This site asks a binder to cover aromatic and aliphatic side chains on a set of strands while satisfying the charged and amide groups beside them. Covering the first kind helps, but burying the second without hydrogen-bond partners has a cost. The target is the transcriptional antiterminator Rof from Piscirickettsiaceae, possibly just one domain of it, and the binder is a nanobody. All structures and outcomes here are computed, and none is measured.

Target: MPISCHLYDQLEVAAMRKQTVRLTFEPPHSETVFEGVITDLFSRNGEEFLKAKNGDQENLVWPLEGLVSIERLKDPK

Starting nanobody: QVQLQESGGGLVQAGGSLKLSCTASGLSPSFETMGWFRQIARKKREFVASIGLSDGSTNYLDSVKGRFIISRDDAKNTLYLQMNSLKPEDTAVYYCAASYNERLSNNLQQVAYWGQGTQVTVSS

Co-folded model of the target and the binder:
């Protein structure tokens, strides 16, 4: 099921500002908290996804389904 | 809801074989890859093998290449891992994984869903 408009708006802002985010998902998603920079938001087969990178890993694809929270982390300079 | 259930683990002597199965339900048509990871005691899960759901391409951890064979049966929504020439170093909990990413590696962030795990113990 789609995430709330509030969470989606936060994802869009974080992507536009190239902020590092920490995302937390609820079951049945993996127990892994995702941390990275969102580079795209898109739909595939009627499902919503984010594309992101962290470190040297690019084009990581995560579903938005089950997203519980987003934490925007301060940009290290 | 996506559910992955592993089976086929157990105790086997070195040099023996086991075949693991992972039955999947609630699979998304958007999944790109399924695979197997393993967790040796007190270590992070490590990538073992993967298979692309659209093209059937396979990838293996170097230390298992030639001994392990990943496959799947689309009609049964079941992923397999044939493990041959088993060594004590292969002792671990084996996890089935499903991903929206085109590839799997030791970056666990690539995995969207995990199974419950099945214990494989290889005795010397």
């Amino acid at each position: 099921m789609p995430i709330s408009c509030h969470l989606y708006d936060q994802l869009e802002v974080a992507a536009m500002r190239k902020q590092t985010v920490r995302l937390t998902f609820e079951p049945p998603h993996s127990e892994t908290v995702f941390e990275g920079v969102i580079t795209d938001l898109f739909s595939r087969n009627g499902e919503e996804f984010l594309k992101a990178k962290n470190g040297d890993q690019e084009n990581l694809v995560w579903p938005l389904e089950g997203l519980v929270s987003i934490e925007r982390l301060k940009d290290p300079k | 809801q996506v559910q992955l259930q592993e089976s086929g683990g157990g105790l086997v002597q070195a040099g023996g074989s086991l075949k693991l199965s992972c039955t999947a339900s609630g699979l998304s048509p958007s999944f790109e890859t399924m695979g197997w990871f393993r967790q040796i005691a007190r270590k992070k899960r490590e990538f073992v093998a993967s298979i692309g759901l659209s093209d059937g391409s396979t990838n293996y951890l170097d230390s298992v290449k030639g001994r392990f064979i990943i496959s799947r049966d689309d009609a049964k929504n079941t992923l397999y891992l044939q493990m041959n020439s088993l060594k004590p170093e292969d002792t671990a909990v084996y996890y089935c994984a499903a991903s929206y990413n085109e590839r799997l590696s030791n970056n666990l962030q690539q995995v969207a869903y995990w199974g419950q795990g099945t214990q494989v113990t290889v005795s010397s």

Numbering runs sequentially along each chain, with no antibody scheme. Initially, the nanobody's CDR1 meets the target's R44, N45, E47 and F49, while CDR3 reaches from P63 and V61 across to F34. Mutations are always in the binder, and each variant is compared with the template, the best design so far.

## Variant 1: Q109P, Y113F

In CDR3, Q109 packs against the target's F34 and hydrogen-bonds to N54 and, through its backbone, W62. Y113 rests on the target's P28 and H29. The pair is predicted to be neutral, so the template stays. P109 only grazes Q57 and F113 keeps P28. New packing of the binder's Q110 on the target's L60 may offset the losses.

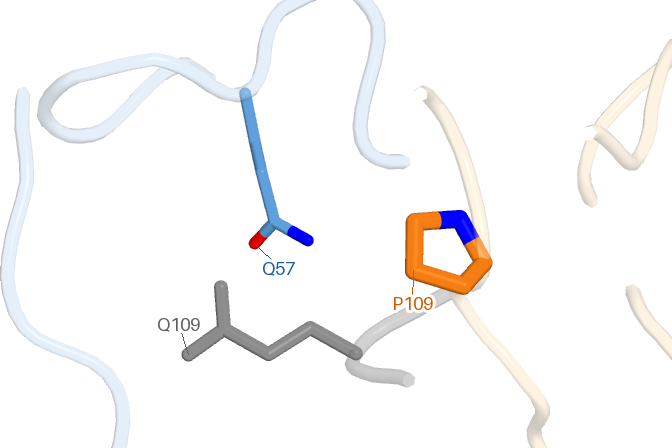
Q109P near target Q57, with the old binder laid onto the new pose; old side chains are gray, new ones orange and target residues blue. Here and below, any dashes link polar atoms that lie close in one sampled model; the text follows the consensus of the predictions, so the two can differ.

## Variant 2: Y100I, Q109E

Y100, also in CDR3, lies against the target's F49, V61 and P63, and Q109 has the contacts just described. This variant scores far below the template in silico, with no reliable pose. Isoleucine may cover the patch less well than a flat ring, and glutamate puts charge beside the target's F34, but the effects cannot be separated.

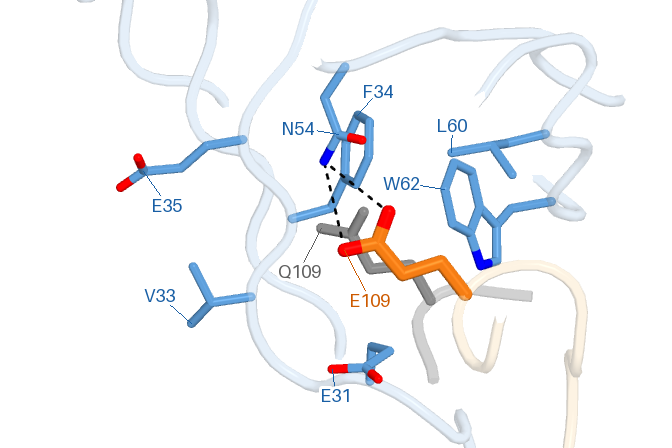
Q109E with target residues including F34, N54 and W62.

## Variant 3: P29S, S30N, V111M

In CDR1, P29 touches the target's N45, while S30 packs on R44 and F49 and hydrogen-bonds to N45, E47 and the R44 backbone. In CDR3, V111 makes a backbone hydrogen bond to the target's own S30. Predicted binding is improved, and all three mutations enter the template.

S29 now hydrogen-bonds to N45, N30 keeps all of serine's partners, and M111 packs on the target's W62. Y100 gives up V61 but gains packing and a hydrogen bond with E47, while A112 loses its backbone bond to the target's S30. Better polar pairing and methionine's reach to an aromatic ring are both plausible contributors.

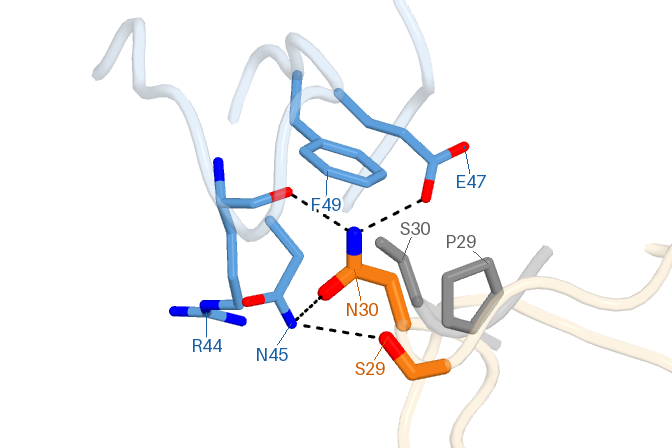
S30N and P29S with target R44, N45, E47 and F49.

## Variant 4: Y100H

Y100 now hydrogen-bonds to the target's E47 and packs on E47, F49 and P63. The predicted effect of histidine is strongly negative, and no dependable pose emerges. Its smaller, more polar ring probably cannot both cover the hydrophobic patch and reach the carboxylate.

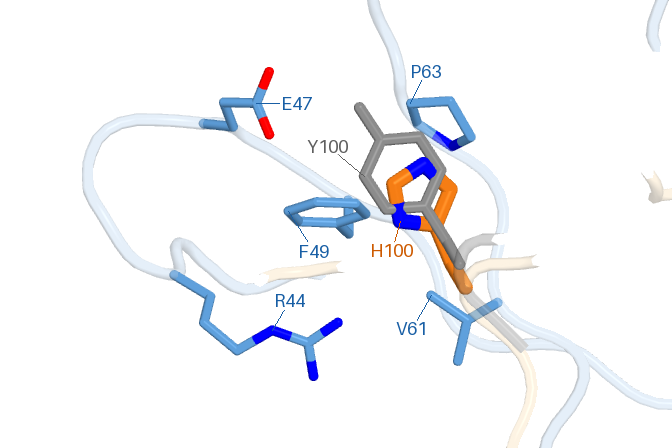
Y100H with target R44, E47, F49, V61 and P63.

## Variant 5: S28T, S105R, N107L

S28 in CDR1 hydrogen-bonds to the target's E47. In CDR3, S105 has no steady contact and N107 only brushes the target's Q57. Together the mutations are predicted to be highly deleterious, leaving the pose unresolved. Threonine's methyl might crowd the E47 bond, or the other two might reshape CDR3; the contacts do not settle it.

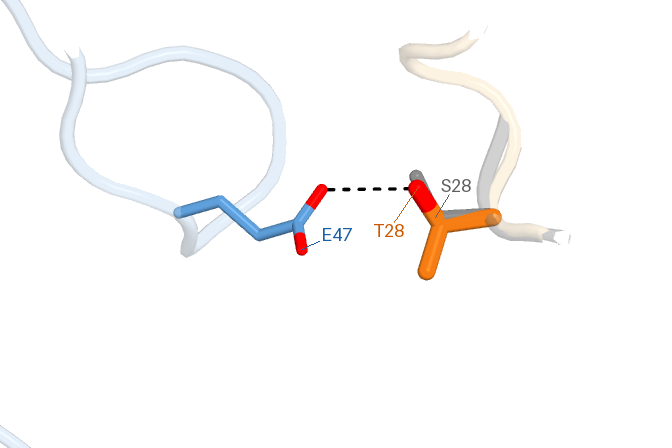
S28T with target E47.

## Variant 6: Y100N

Asparagine replaces the ring that spans the target's E47, F49 and P63. Predicted binding is sharply reduced, without a trustworthy pose. The amide can donate hydrogen bonds, but it is likely too short and polar to stand in for tyrosine.

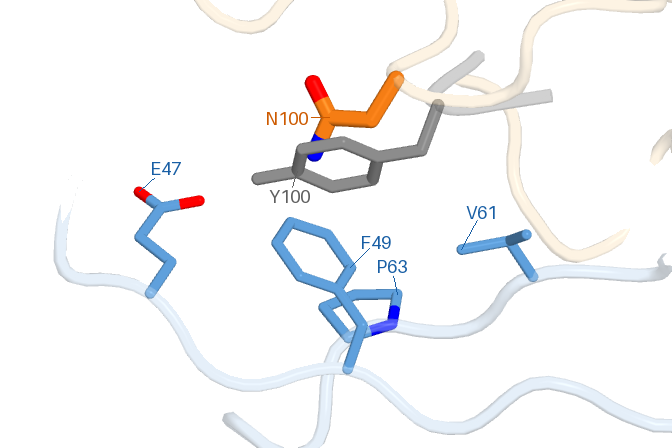
Y100N with target E47, F49, V61 and P63.

## Variant 7: N30Y, Y100V, A112N

N30 bonds to the target's R44, N45 and E47, Y100 shares E47 and F49 with it, and A112 lightly touches the target's H29. The variant badly underperforms in silico and has no convincing placement. Bulk at 30 and a lost ring at 100 may disturb the same patch from both sides.

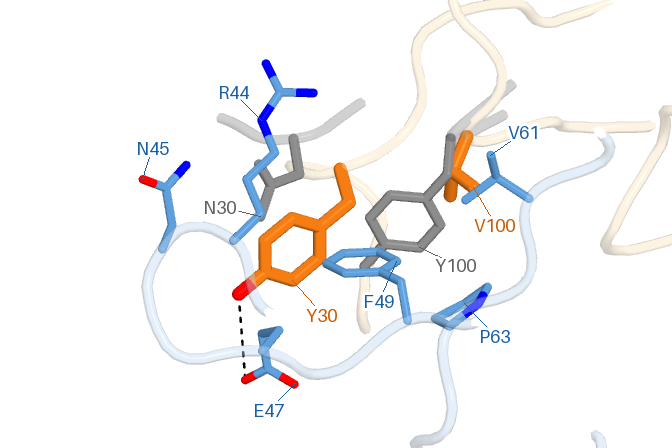
N30Y and Y100V with target residues including R44, E47, F49 and P63.

## Variant 8: Y100Q

Glutamine offers a longer amide in place of tyrosine's contacts with the target's E47, F49 and P63. It is predicted to be strongly deleterious, with no well-defined complex. Extra reach apparently does not replace a rigid aromatic face.

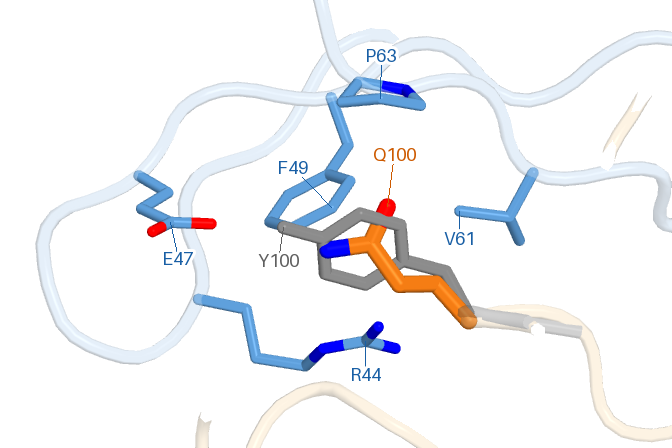
Y100Q with target R44, E47, F49, V61 and P63.

## Variant 9: Y100I, Q110W

Y100 sits on the target's E47, F49 and P63, whereas Q110 in CDR3 only skims T32 and W62. The predicted effect is large and negative, and the pose is uncertain. Isoleucine offers neither ring nor hydroxyl, which could suffice as an explanation, so tryptophan at 110 cannot be judged separately.

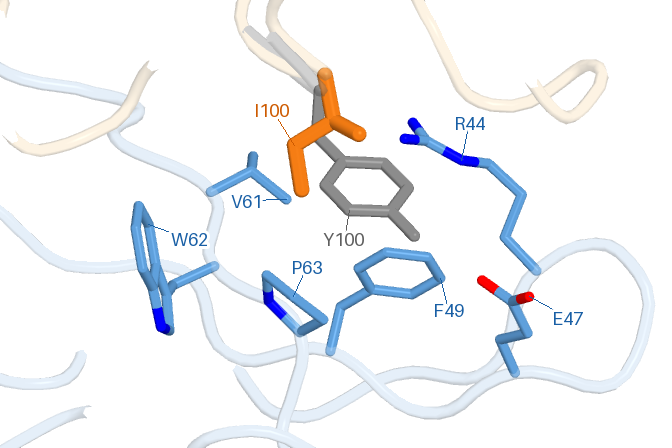
Y100I with target residues including E47, F49 and P63.

## Variant 10: N30I, M111F

N30 hydrogen-bonds within the target's R44, N45 and E47 cluster, and M111 leans on W62. The pair scores well below the template computationally, with no credible pose. Isoleucine's side chain cannot hydrogen-bond, and phenylalanine is less adaptable than methionine; either could be responsible.

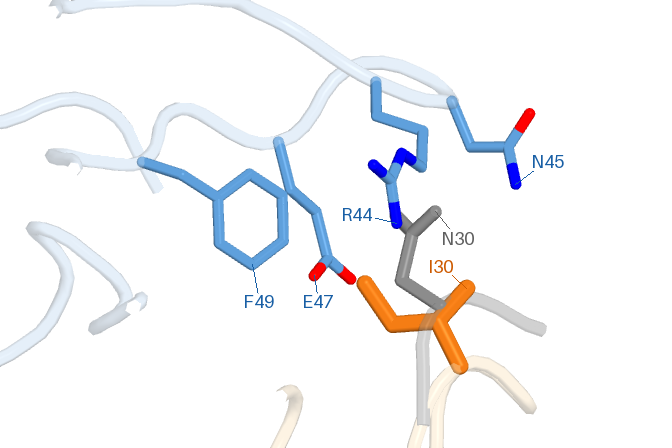
N30I with target R44, N45, E47 and F49.

## Variant 11: N107D, L108V

These CDR3 residues make only glancing contact, N107 with the target's Q57 and L108 with Q57 and L60. The pair is predicted to be beneficial, and both mutations are carried forward.

D107 bonds to Q57 through its backbone, and V108 packs on L60. The binder's A112 gains a backbone bond to the target's H29, although Y100 stops packing on E47. Since the new bonds use the binder's main chain, a better-seated loop seems likelier than a direct charge effect.

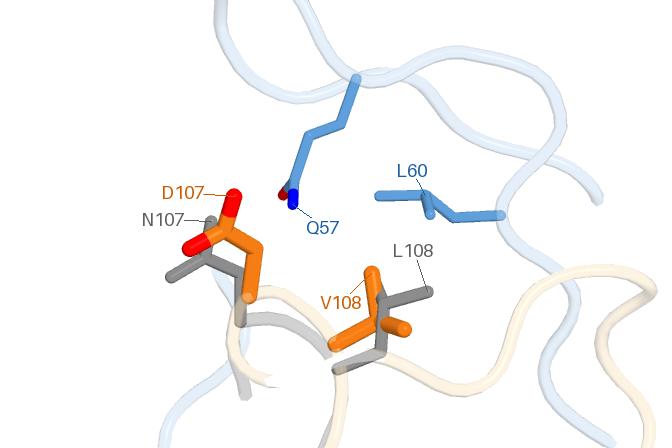
L108V and N107D with target Q57 and L60.

## Variant 12: A112I

A112, late in CDR3, makes that backbone hydrogen bond to the target's H29. Isoleucine outperforms it in silico and joins the template.

I112 itself hardly touches H29. Elsewhere, Y100 regains packing on E47, and Q109 gains packing on F34 and a backbone bond to Q57. M111 loses contact with the target's L60, and Y113 with P28. The benefit is probably indirect, with the β-branched residue favoring a loop shape that positions other residues well.

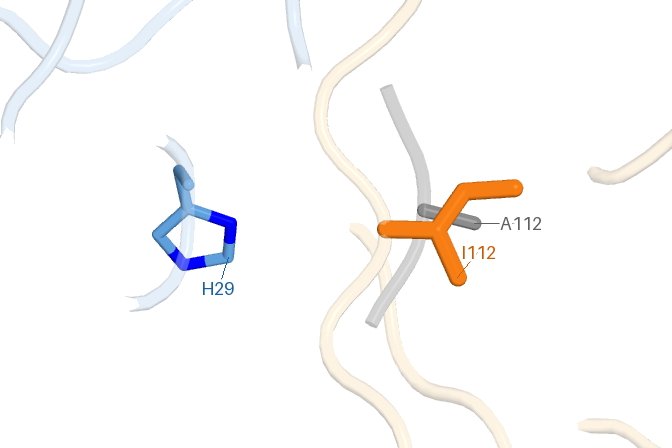
A112I with target H29.

## Variant 13: N30Q, Y100W, D107V

N30 and Y100 both contact the target's E47 and F49, and D107 makes its backbone bond to Q57. Predicted binding is greatly reduced, and no firm pose is found. Glutamine and tryptophan resemble the residues they replace but are larger, so crowding is plausible. Valine could also alter the loop.

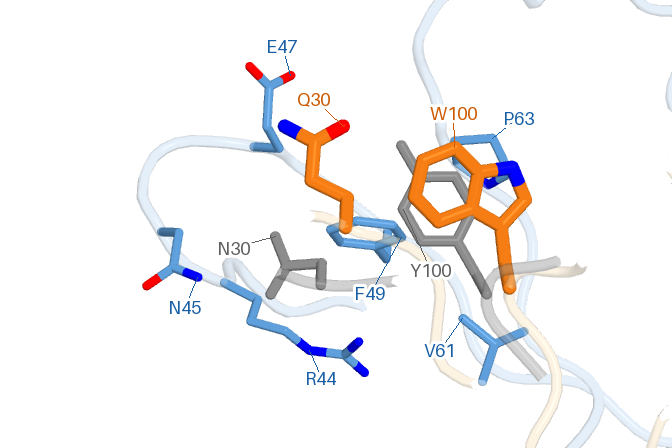
Y100W and N30Q with target residues including N45, E47, F49 and P63.

## Variant 14: Q109T, Q110V, I112A

Q109 now packs on the target's F34 and W62 and hydrogen-bonds to N54, Q57 and the V33 backbone. Q110 grazes T32 and W62, and I112 grazes H29. The combination is predicted to be very deleterious.

The pose shifts: T109 has no steady partner, V110 only brushes Q57 and W62, and M111 leaves the target's F25. A112 makes a backbone bond to the target's S30. Threonine may be too short for glutamine's network, but undoing A112I probably contributes too, and the starting design tolerated Q109P alongside Y113F.

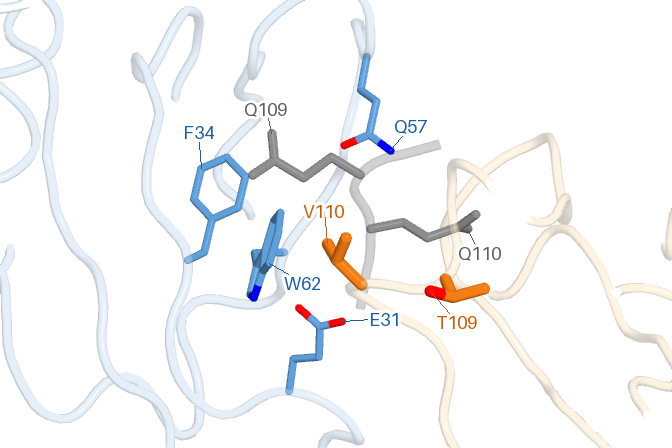
Q109T and Q110V with target E31, F34, Q57 and W62, the old binder laid onto the new pose.

## Variant 15: S28R, S29T, N30D

In CDR1, S28 bonds to the target's E47, S29 to N45, and N30 to both plus the R44 backbone. The variant falls far below the template in predicted binding.

R28 barely reaches N45 and E47, forming no salt bridge, and T29 merely packs on E47. D30 keeps R44 packing and the N45 bond but loses E47, F49 and the R44 backbone bond. Aspartate lacks the amide donor and likely repels E47, though all three mutations thin the network.

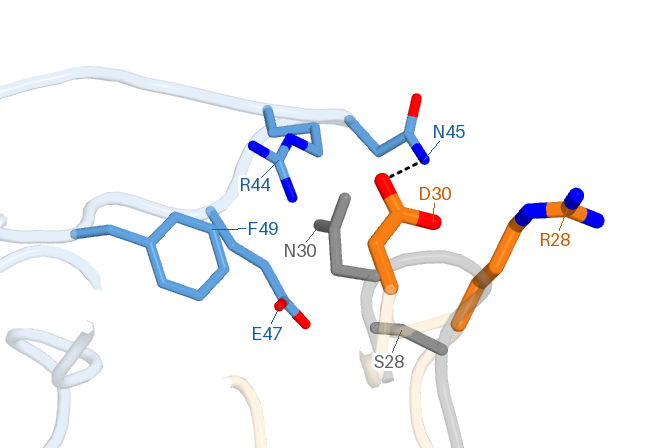
N30D and S28R with target R44, N45, E47 and F49.

## Variant 16: N30R, Y100L, V108A

N30 and Y100 share the target's E47 and F49, while V108 now only skims Q57 and L60. The predicted effect is severely negative, with no reliable pose. Arginine is probably too long for the spot and brings positive charge near the target's R44, while leucine has no hydroxyl for E47. Neither explanation is isolated.

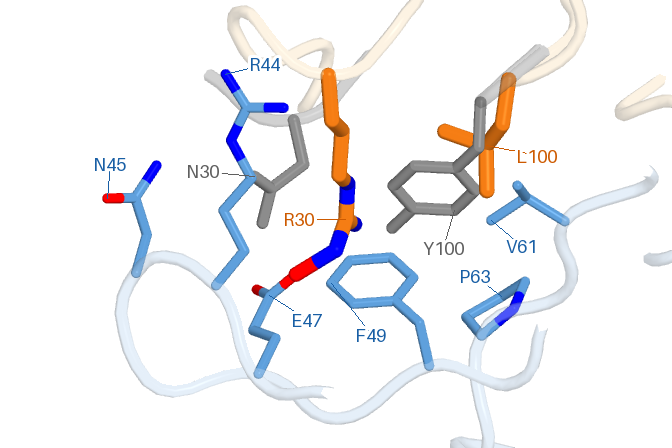
N30R and Y100L with target residues including R44, E47, F49 and P63.

## Variant 17: N101D

N101 in CDR3 packs on the target's V61 and hydrogen-bonds to its backbone. This single mutation markedly underperforms in silico.

D101 only grazes N59 and V61. Y100 loses packing on E47 and Q109 on W62, and new backbone bonds from I112 to the target's S30 do not compensate. The two side chains have nearly the same shape, which suggests that the edge of this strand needs a neutral hydrogen-bond donor.

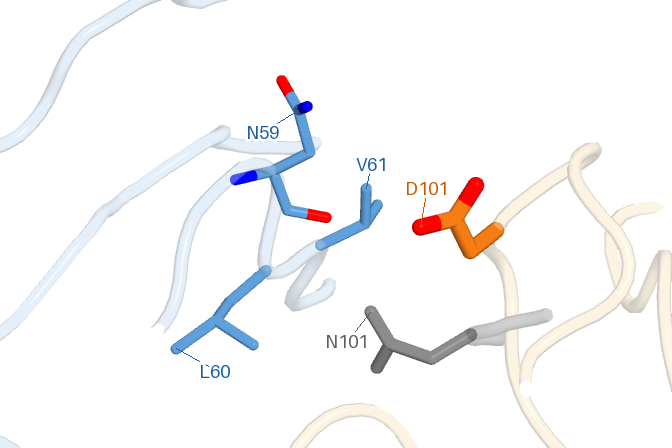
N101D with target N59, L60 and V61.

## Variant 18: Y100N, N101L

Y100 covers the target's E47, F49 and P63, and N101 holds the V61 backbone. Predicted binding drops steeply, and the pose is unresolved. Y100N had a similar effect alone, so little can be learned about leucine, although its side chain cannot hydrogen-bond.

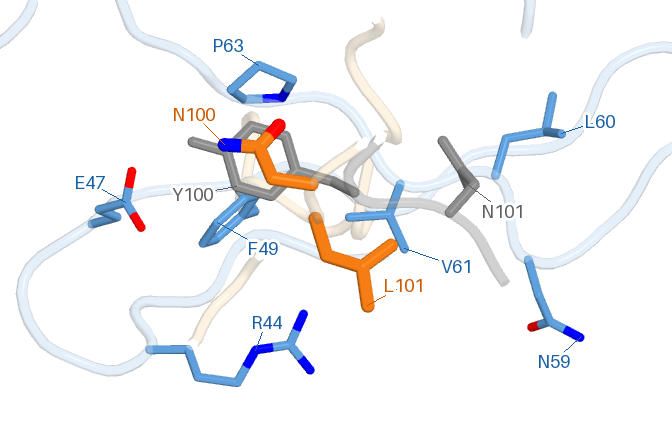
Y100N and N101L with target residues including E47, F49, V61 and P63, the variant laid onto the earlier design's pose.

## Variant 19: V108H, Q110F

V108 lightly touches the target's Q57 and L60, and Q110 does the same with T32 and W62. The pair is predicted to be strongly deleterious.

Both rings find partners, H108 on Q57 and L60 and F110 on E31, L60 and W62. However, the pose shifts, Q109 loses F34 and its Q57 bond, and Y100 loses packing on E47. The added bulk seems to displace more useful contacts than it creates.

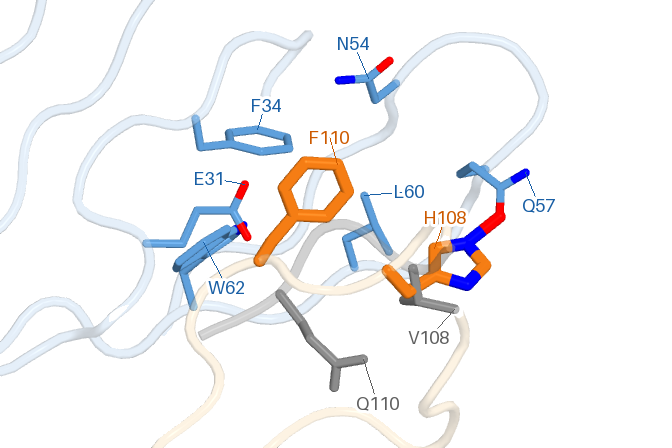
Q110F and V108H with target residues including E31, Q57, L60 and W62.

The best design overall is variant 12, carrying P29S, S30N, N107D, L108V, V111M and A112I. Its predicted binding is far above the start's, and its modelled interface is moderately confident.

Final nanobody: QVQLQESGGGLVQAGGSLKLSCTASGLSSNFETMGWFRQIARKKREFVASIGLSDGSTNYLDSVKGRFIISRDDAKNTLYLQMNSLKPEDTAVYYCAASYNERLSNDVQQMIYWGQGTQVTVSS

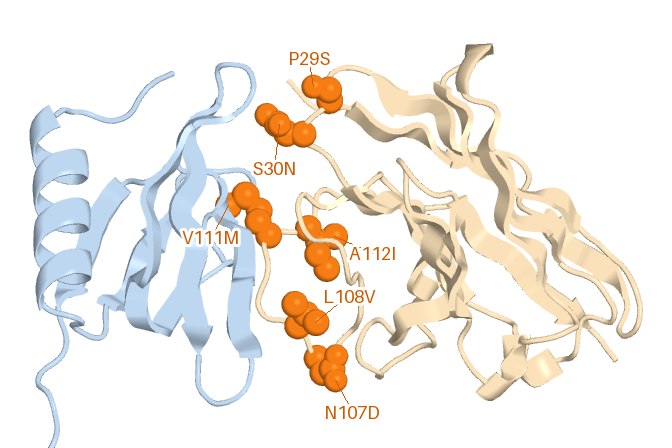
The final complex, target pale blue and binder pale orange, with side chains that differ from the start as orange spheres.

For this target, the predictions favor tyrosine at binder position 100, with a ring for the target's F49 and P63 and a hydroxyl for E47. Histidine, asparagine and glutamine each score far lower alone, while aliphatic residues and tryptophan appear only in low-scoring combinations. Next door, they favor the neutral amide of N101 against the target's V61 backbone. In CDR1, they favor small, uncharged hydrogen-bonding residues (S28, S29 and N30) facing the target's R44, N45 and E47.

Further along CDR3, the favored arrangement has Q109 spanning the target's V33, F34, N54 and W62, and a flexible hydrophobic M111 against its F25, H29, W62 and P63. D107, V108 and I112 seem to help mainly by shaping the loop, though only I112 is tested alone. The predictions argue against replacing Y100 or putting an acid at 101 and, less cleanly, against bulky or charged residues at 30 and paired rings at 108 and 110.